Client: What is the target, and where does the binder sit?

Consultant: It is a DUF7344 domain-containing protein from Haladaptatus, possibly just one domain of it. The site is mostly helical, with exposed aromatic and nonpolar side chains flanked by charged ones. Every structure and effect described here is computed, not measured.

Client: These are the sequences.

Target: MANDRPTESTPATDGTTPPASEEAVFDTLLDVLSYSRRRQILSRLDSGRTPMSLANLADEIVVHERDAPLAEIPARDVKQVYMSLYHSHVPRLEDADLVEYDQERDAVSLRERSPVVDRYEALVARC

Starting minibinder: VSREDVERALRASGLSPEVQRRALSEQGYRFFMRLMAYARRYRPRSGEPDVEEQRAETVRDYAEYLQ

In silico complex, binder last:
Amino acid sequence: MANDRPTESTPATDGTTPPASEEAVFDTLLDVLSYSRRRQILSRLDSGRTPMSLANLADEIVVHERDAPLAEIPARDVKQVYMSLYHSHVPRLEDADLVEYDQERDAVSLRERSPVVDRYEALVARC
Amino acid sequence: VSREDVERALRASGLSPEVQRRALSEQGYRFFMRLMAYARRYRPRSGEPDVEEQRAETVRDYAEYLQ
């Protein structure tokens, strides 16, 4: 059964596949960006002063998530955000070549000269 | 808060041996001390827990997260 395609007058990506490294970068970004907290981390590192301490980052994220001032947020909730940055989100972002974490200063920034960061910034610019 | 106090509290927390090794590592200890310092800055106005109560709550919260 021949399923005839439309005319070739449309510029098709037919037979053109992005290089494997570009697909891998995009897949990495989709995986990482599925978490709201990771999106908030990257947004703040991309738009604010860096490096940021995990403490300051946790403050900003918990205020954003709870939509409340710090004084109204239980200490347990603030601790859970801080622990999640250190043990889960920052390590995952570091593995994805998006951030650098300085253990001595407890500080994080976007990784320099990273094609994943370049792709992330291009993605955010189109939104 | 001494390293020995933190180690004693974490060993008493019921963590598995593997999790204990990670939490008691040099990096794990340094992180716990930062977590303690961070938590002290953000106490609610109501009821003020003493230092030992805050440490126990933080060990419990940390141990629960690590599992």

How do they meet?

Consultant: From the binder's third helix, F31, L35 and Y38 gather around target Y82, Y42 reaches target D59, and R34 pairs with target D106. From its fourth, Y62 and Y65 cover target M83 and H87, while D61 pairs with target R76 and K79.

Client: Each mutant carries one binder replacement and is compared with the incumbent, the best design so far. What does Y62E do?

Consultant: It is predicted to destabilize the complex greatly. Y62 lies against target M83 and hydrogen-bonds to H87, whereas the mutant has no reliable placement. Glutamate probably cannot replace the ring's broad nonpolar surface.

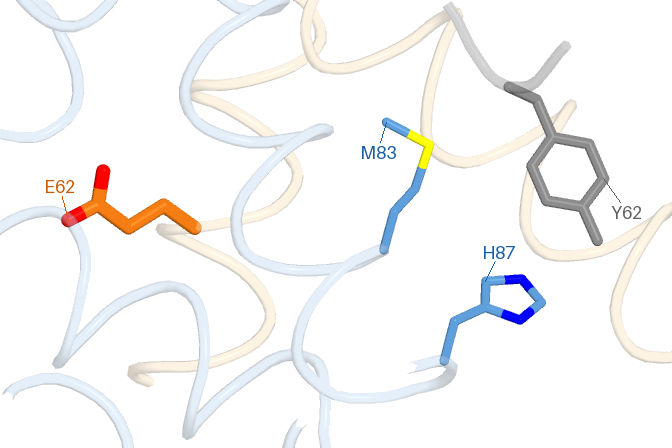
Y62E overlaid on the earlier pose near target M83 and H87, with the old side chain gray, the new one orange and target residues blue. Dashes in these pictures mark polar contacts in a single prediction; only those that persist from model to model count as bonds in the text.

Client: And Q27G, in the third helix?

Consultant: The prediction is a less stable complex. Glutamine only grazes target Y86 and Q103, and glycine only Y86. Binder Y38 also loses target A58, and binder T58 its hydrogen bond to K79. Glycine's flexibility may loosen the helix.

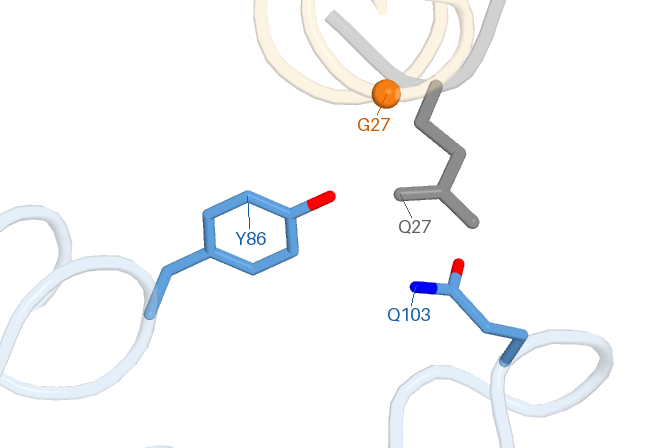
Q27G beside target Y86 and Q103.

Client: What about Y42A?

Consultant: It is predicted to stabilize the complex, and becomes the incumbent. Tyrosine hydrogen-bonds to target D59 and touches L70; alanine just brushes those and V78. New hydrogen bonds join binder Q27 to target Y86, R41 to N56, and R43 to the A71 backbone. Removing bulk may let the binder settle better.

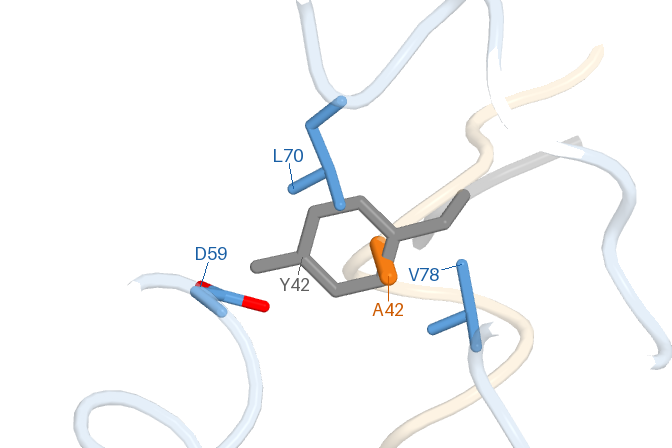
Y42A with target D59, L70 and V78.

Client: How does Y62E fare with A42 in place?

Consultant: Again, strong destabilization is predicted. The ring's contacts with target M83 and H87 give way to an uncertain pose, so the alanine offers no apparent compensation.

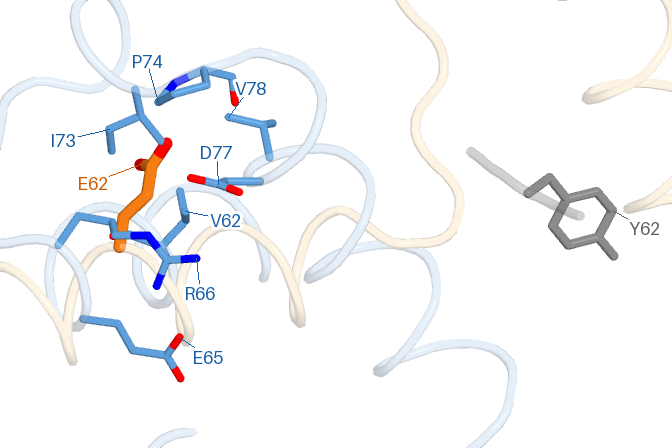
Y62E overlaid on the earlier pose, with target V62, E65, R66, I73, P74, D77 and V78.

Client: What happens with Y38H?

Consultant: Predicted stability is about unchanged, so the incumbent stays. Histidine keeps tyrosine's contacts with target A55, D59 and Y82, including a hydrogen bond to D59. It loses A58 and V78, and its backbone partner switches from D59 to A55. A smaller ring that can hydrogen-bond seems sufficient.

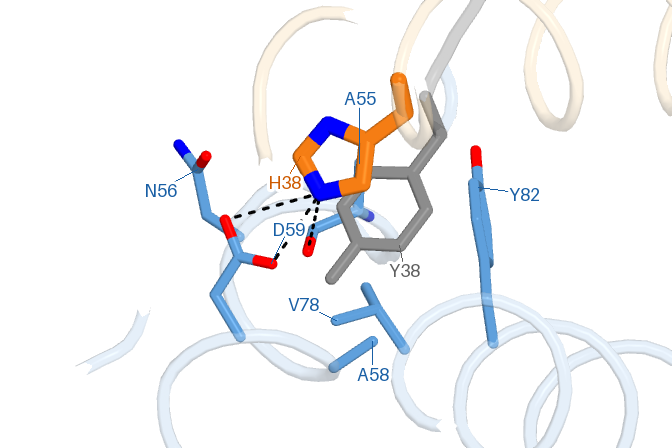
Y38H among target A55, N56, A58, D59, V78 and Y82.

Client: And A42D?

Consultant: This is predicted to destabilize the complex. Where alanine makes little contact, aspartate puts a negative charge near target D59, which likely repels it. Neighboring hydrogen bonds vanish too, including binder R41's to target N56.

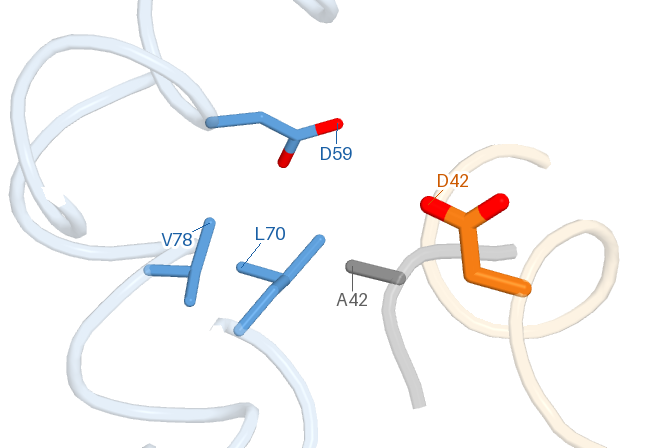
A42D near target D59, L70 and V78.

Client: What does adding a hydroxyl through F31Y do?

Consultant: The complex is predicted to be far less stable. F31 nestles among target Y82, M83, Y86 and H87, but with tyrosine no dependable pose emerges. The pocket may lack room or a partner for the hydroxyl.

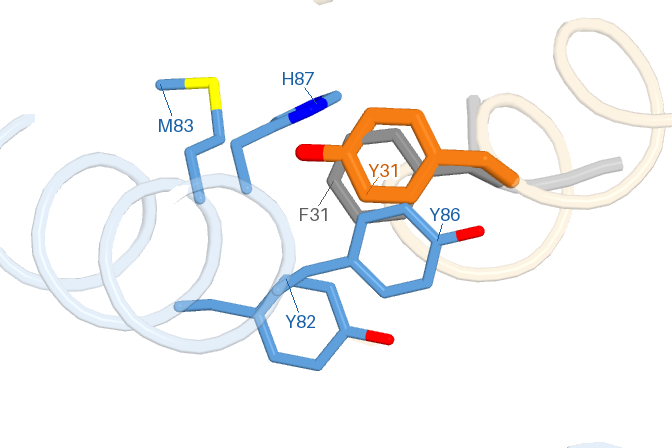
F31Y among target Y82, M83, Y86 and H87.

Client: How about Y38M?

Consultant: A large destabilization is predicted. Tyrosine spans target A55 to Y82 and hydrogen-bonds to D59; the methionine mutant cannot be placed with confidence. Since histidine is tolerated, the missing ingredient is probably the ring, the hydrogen bond or both.

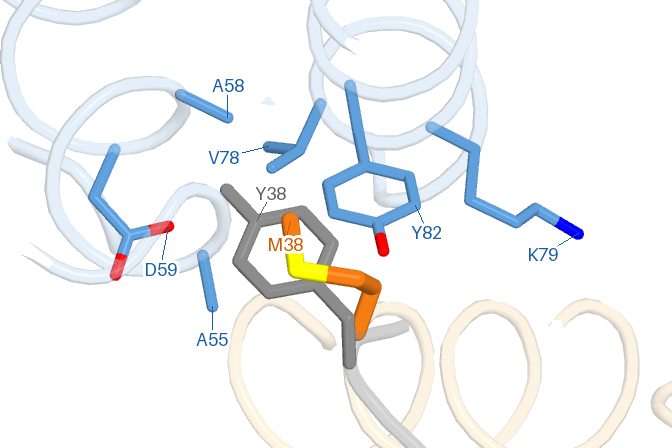
Y38M with target A55, A58, D59, V78, K79 and Y82.

Client: And Q27E?

Consultant: It leaves predicted stability essentially level, and is not kept. Glutamine's hydrogen bond to target Y86 gives way to faint contact with Y86 and Q103, while binder R41 gains target A55. That bond appears dispensable.

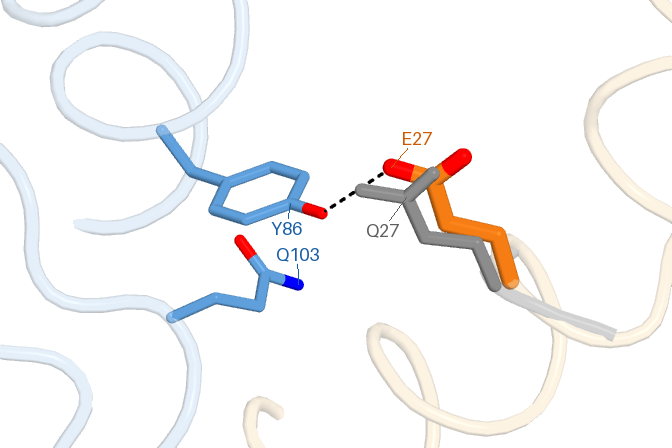
Q27E beside target Y86 and Q103.

Client: What about E57Y, in the fourth helix?

Consultant: It is predicted to destabilize the complex sharply. Both side chains merely skim target K79, but binder Y38 loses some contact with target D59, and R43 with A71. Losing a negative charge near the lysine may matter, though the local contacts do not explain so large an effect.

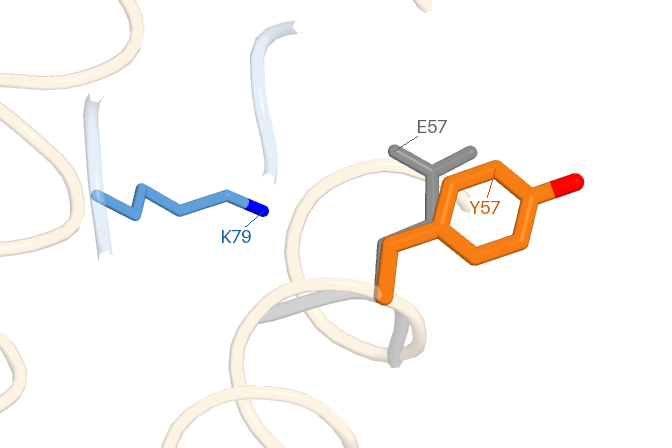
E57Y near target K79.

Client: What does removing a hydroxyl through Y65F do?

Consultant: Stabilization is predicted, making this the new incumbent. Both rings rest against target M83, S84 and H87, so the contacts alone do not explain the gain. Phenylalanine may simply be easier to bury, with no hydroxyl to pull away from water.

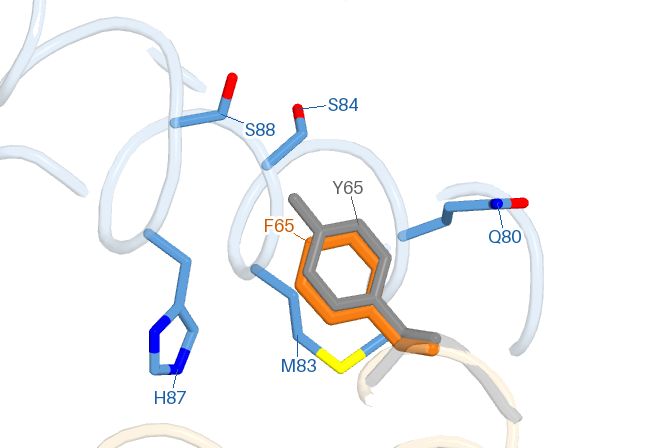
Y65F with target Q80, M83, S84, H87 and S88.

Client: And D61E?

Consultant: The complex is predicted to lose stability. Both acids touch target R76 and form a salt bridge with K79, and binder L66 even gains target H87. The contacts give no clear cause; perhaps the longer side chain costs more to hold still.

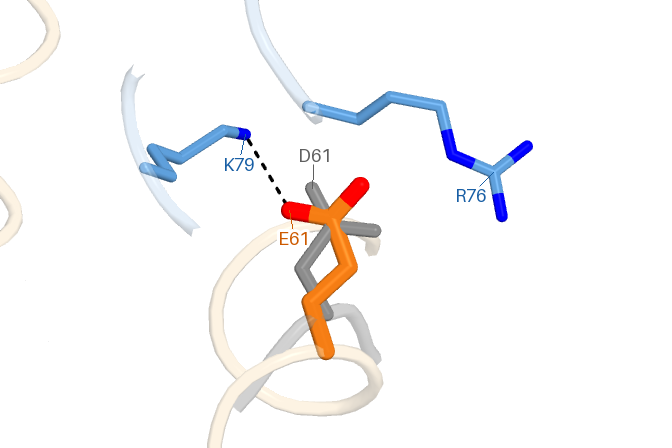
D61E with target R76 and K79.

Client: How does Q27G behave on this incumbent?

Consultant: Here it is predicted to destabilize the complex severely. Glutamine's light contact with target Y86 and Q103 disappears, which seems too little to account for that. With glutamate tolerated, weakening of the helix by glycine remains plausible.

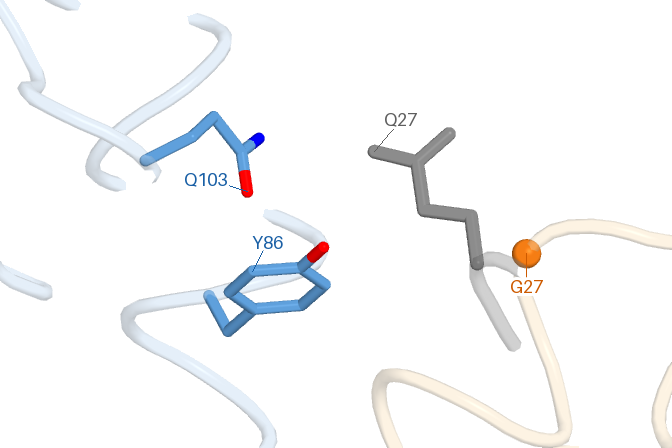
Q27G with target Y86 and Q103.

Client: And Y62E alongside F65?

Consultant: Once more, predicted stability falls steeply. Tyrosine's hold on target M83 and H87 is replaced by no trustworthy pose. The same result in three backgrounds suggests that Y62 is an anchor.

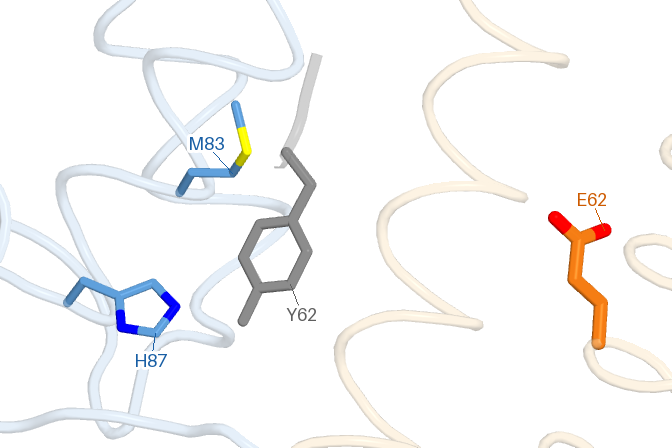
Y62E overlaid on the earlier pose, beside target M83 and H87.

Client: What about E64I?

Consultant: It is predicted to destabilize the complex. Neither residue holds a lasting target contact, although binder Q27 gains a hydrogen bond to target Q103. E64 pairs with target R76 in the starting design, so its charge might still help from a distance.

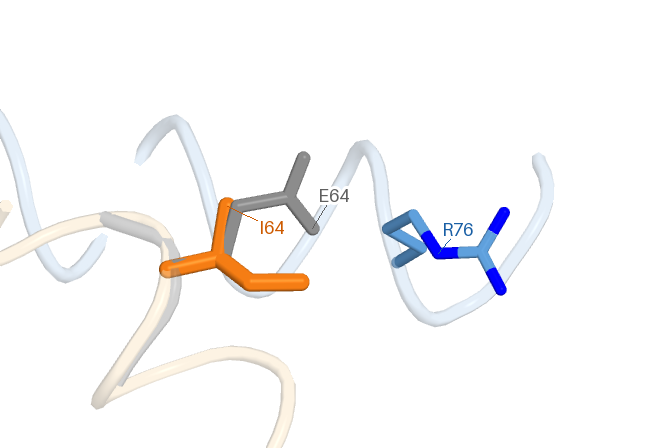
E64I near target R76.

Client: And F65E?

Consultant: Major destabilization is predicted. Phenylalanine covers target M83, S84 and H87, while the glutamate mutant finds no convincing pose. Together with the preference for phenylalanine over tyrosine, this suggests that the patch favors a nonpolar partner.

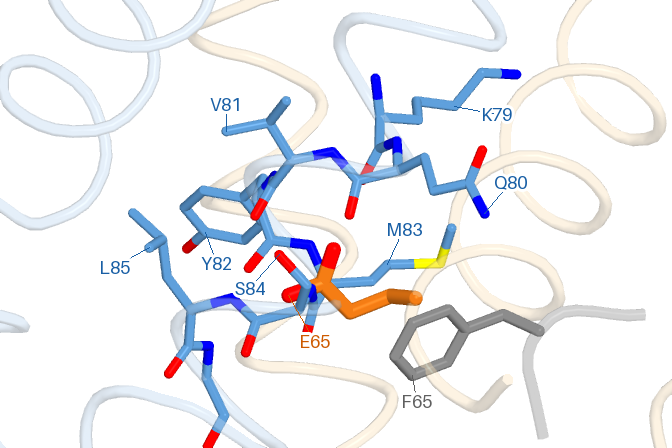
F65E overlaid on the earlier pose, with target K79 through Y86.

Client: What does the charge reversal E26R do?

Consultant: Predicted stability drops. Neither side chain of this third-helix position engages the target consistently. Binder Q27 and R34 gain hydrogen bonds to target Q103 and the E104 backbone, so the contacts leave the loss unexplained.

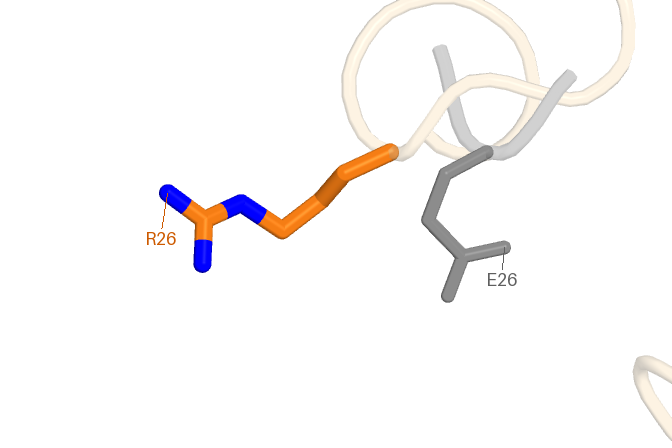
E26R, with no target residue close enough to draw.

Client: And R55Y, in the fourth helix?

Consultant: It is predicted to destabilize the complex heavily. Neither arginine nor tyrosine keeps in touch with the target, though binder R41 loses its hydrogen bond to target N56. An indirect effect on the binder's own fold is possible.

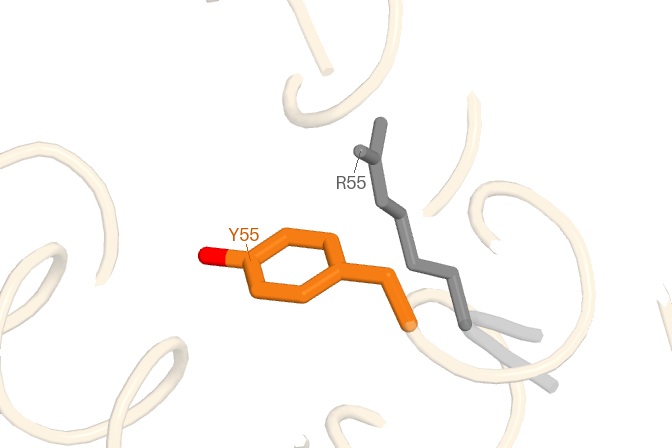
R55Y, with no target residue close enough to draw.

Client: Which design is best overall?

Consultant: The one carrying Y42A and Y65F. Its interface is modelled with confidence, and its complex is predicted to be far more stable than the starting one.

Final sequence: VSREDVERALRASGLSPEVQRRALSEQGYRFFMRLMAYARRARPRSGEPDVEEQRAETVRDYAEFLQ

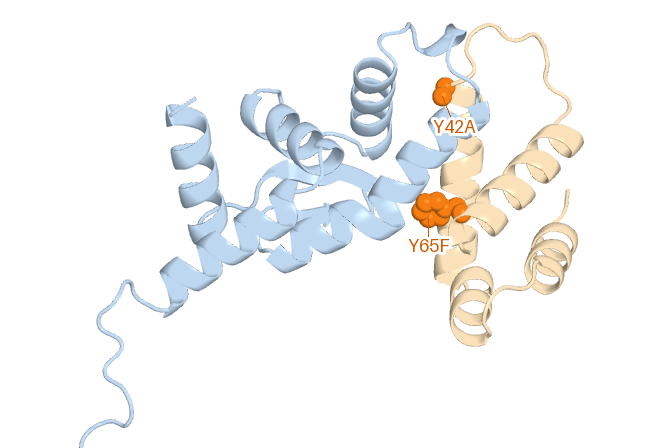
The final complex, with the target pale blue, the binder pale orange and the side chains changed by Y42A and Y65F as orange spheres.

Client: So what does this target want from a binder?

Consultant: The predictions favor aromatic cover for target Y82, M83, Y86 and H87: phenylalanine over tyrosine at binder positions 31 and 65, and tyrosine at 62. Position 38 suits a ring that can hydrogen-bond to target D59, either tyrosine or histidine, and 42 suits small, neutral alanine. Around that core, binder D61 pairs with target K79 and is preferred to glutamate. Binder L35 adds nonpolar contact, and R34 and R41 pair with target D106 and D59, though these three are untested.

The predictions disfavor glutamate at binder 62 or 65, aspartate at 42, methionine at 38 and glycine at 27. They also favor retaining the binder's charged E26, R55, E57 and E64, where the replacements tried lower predicted stability despite little or no direct contact with the target.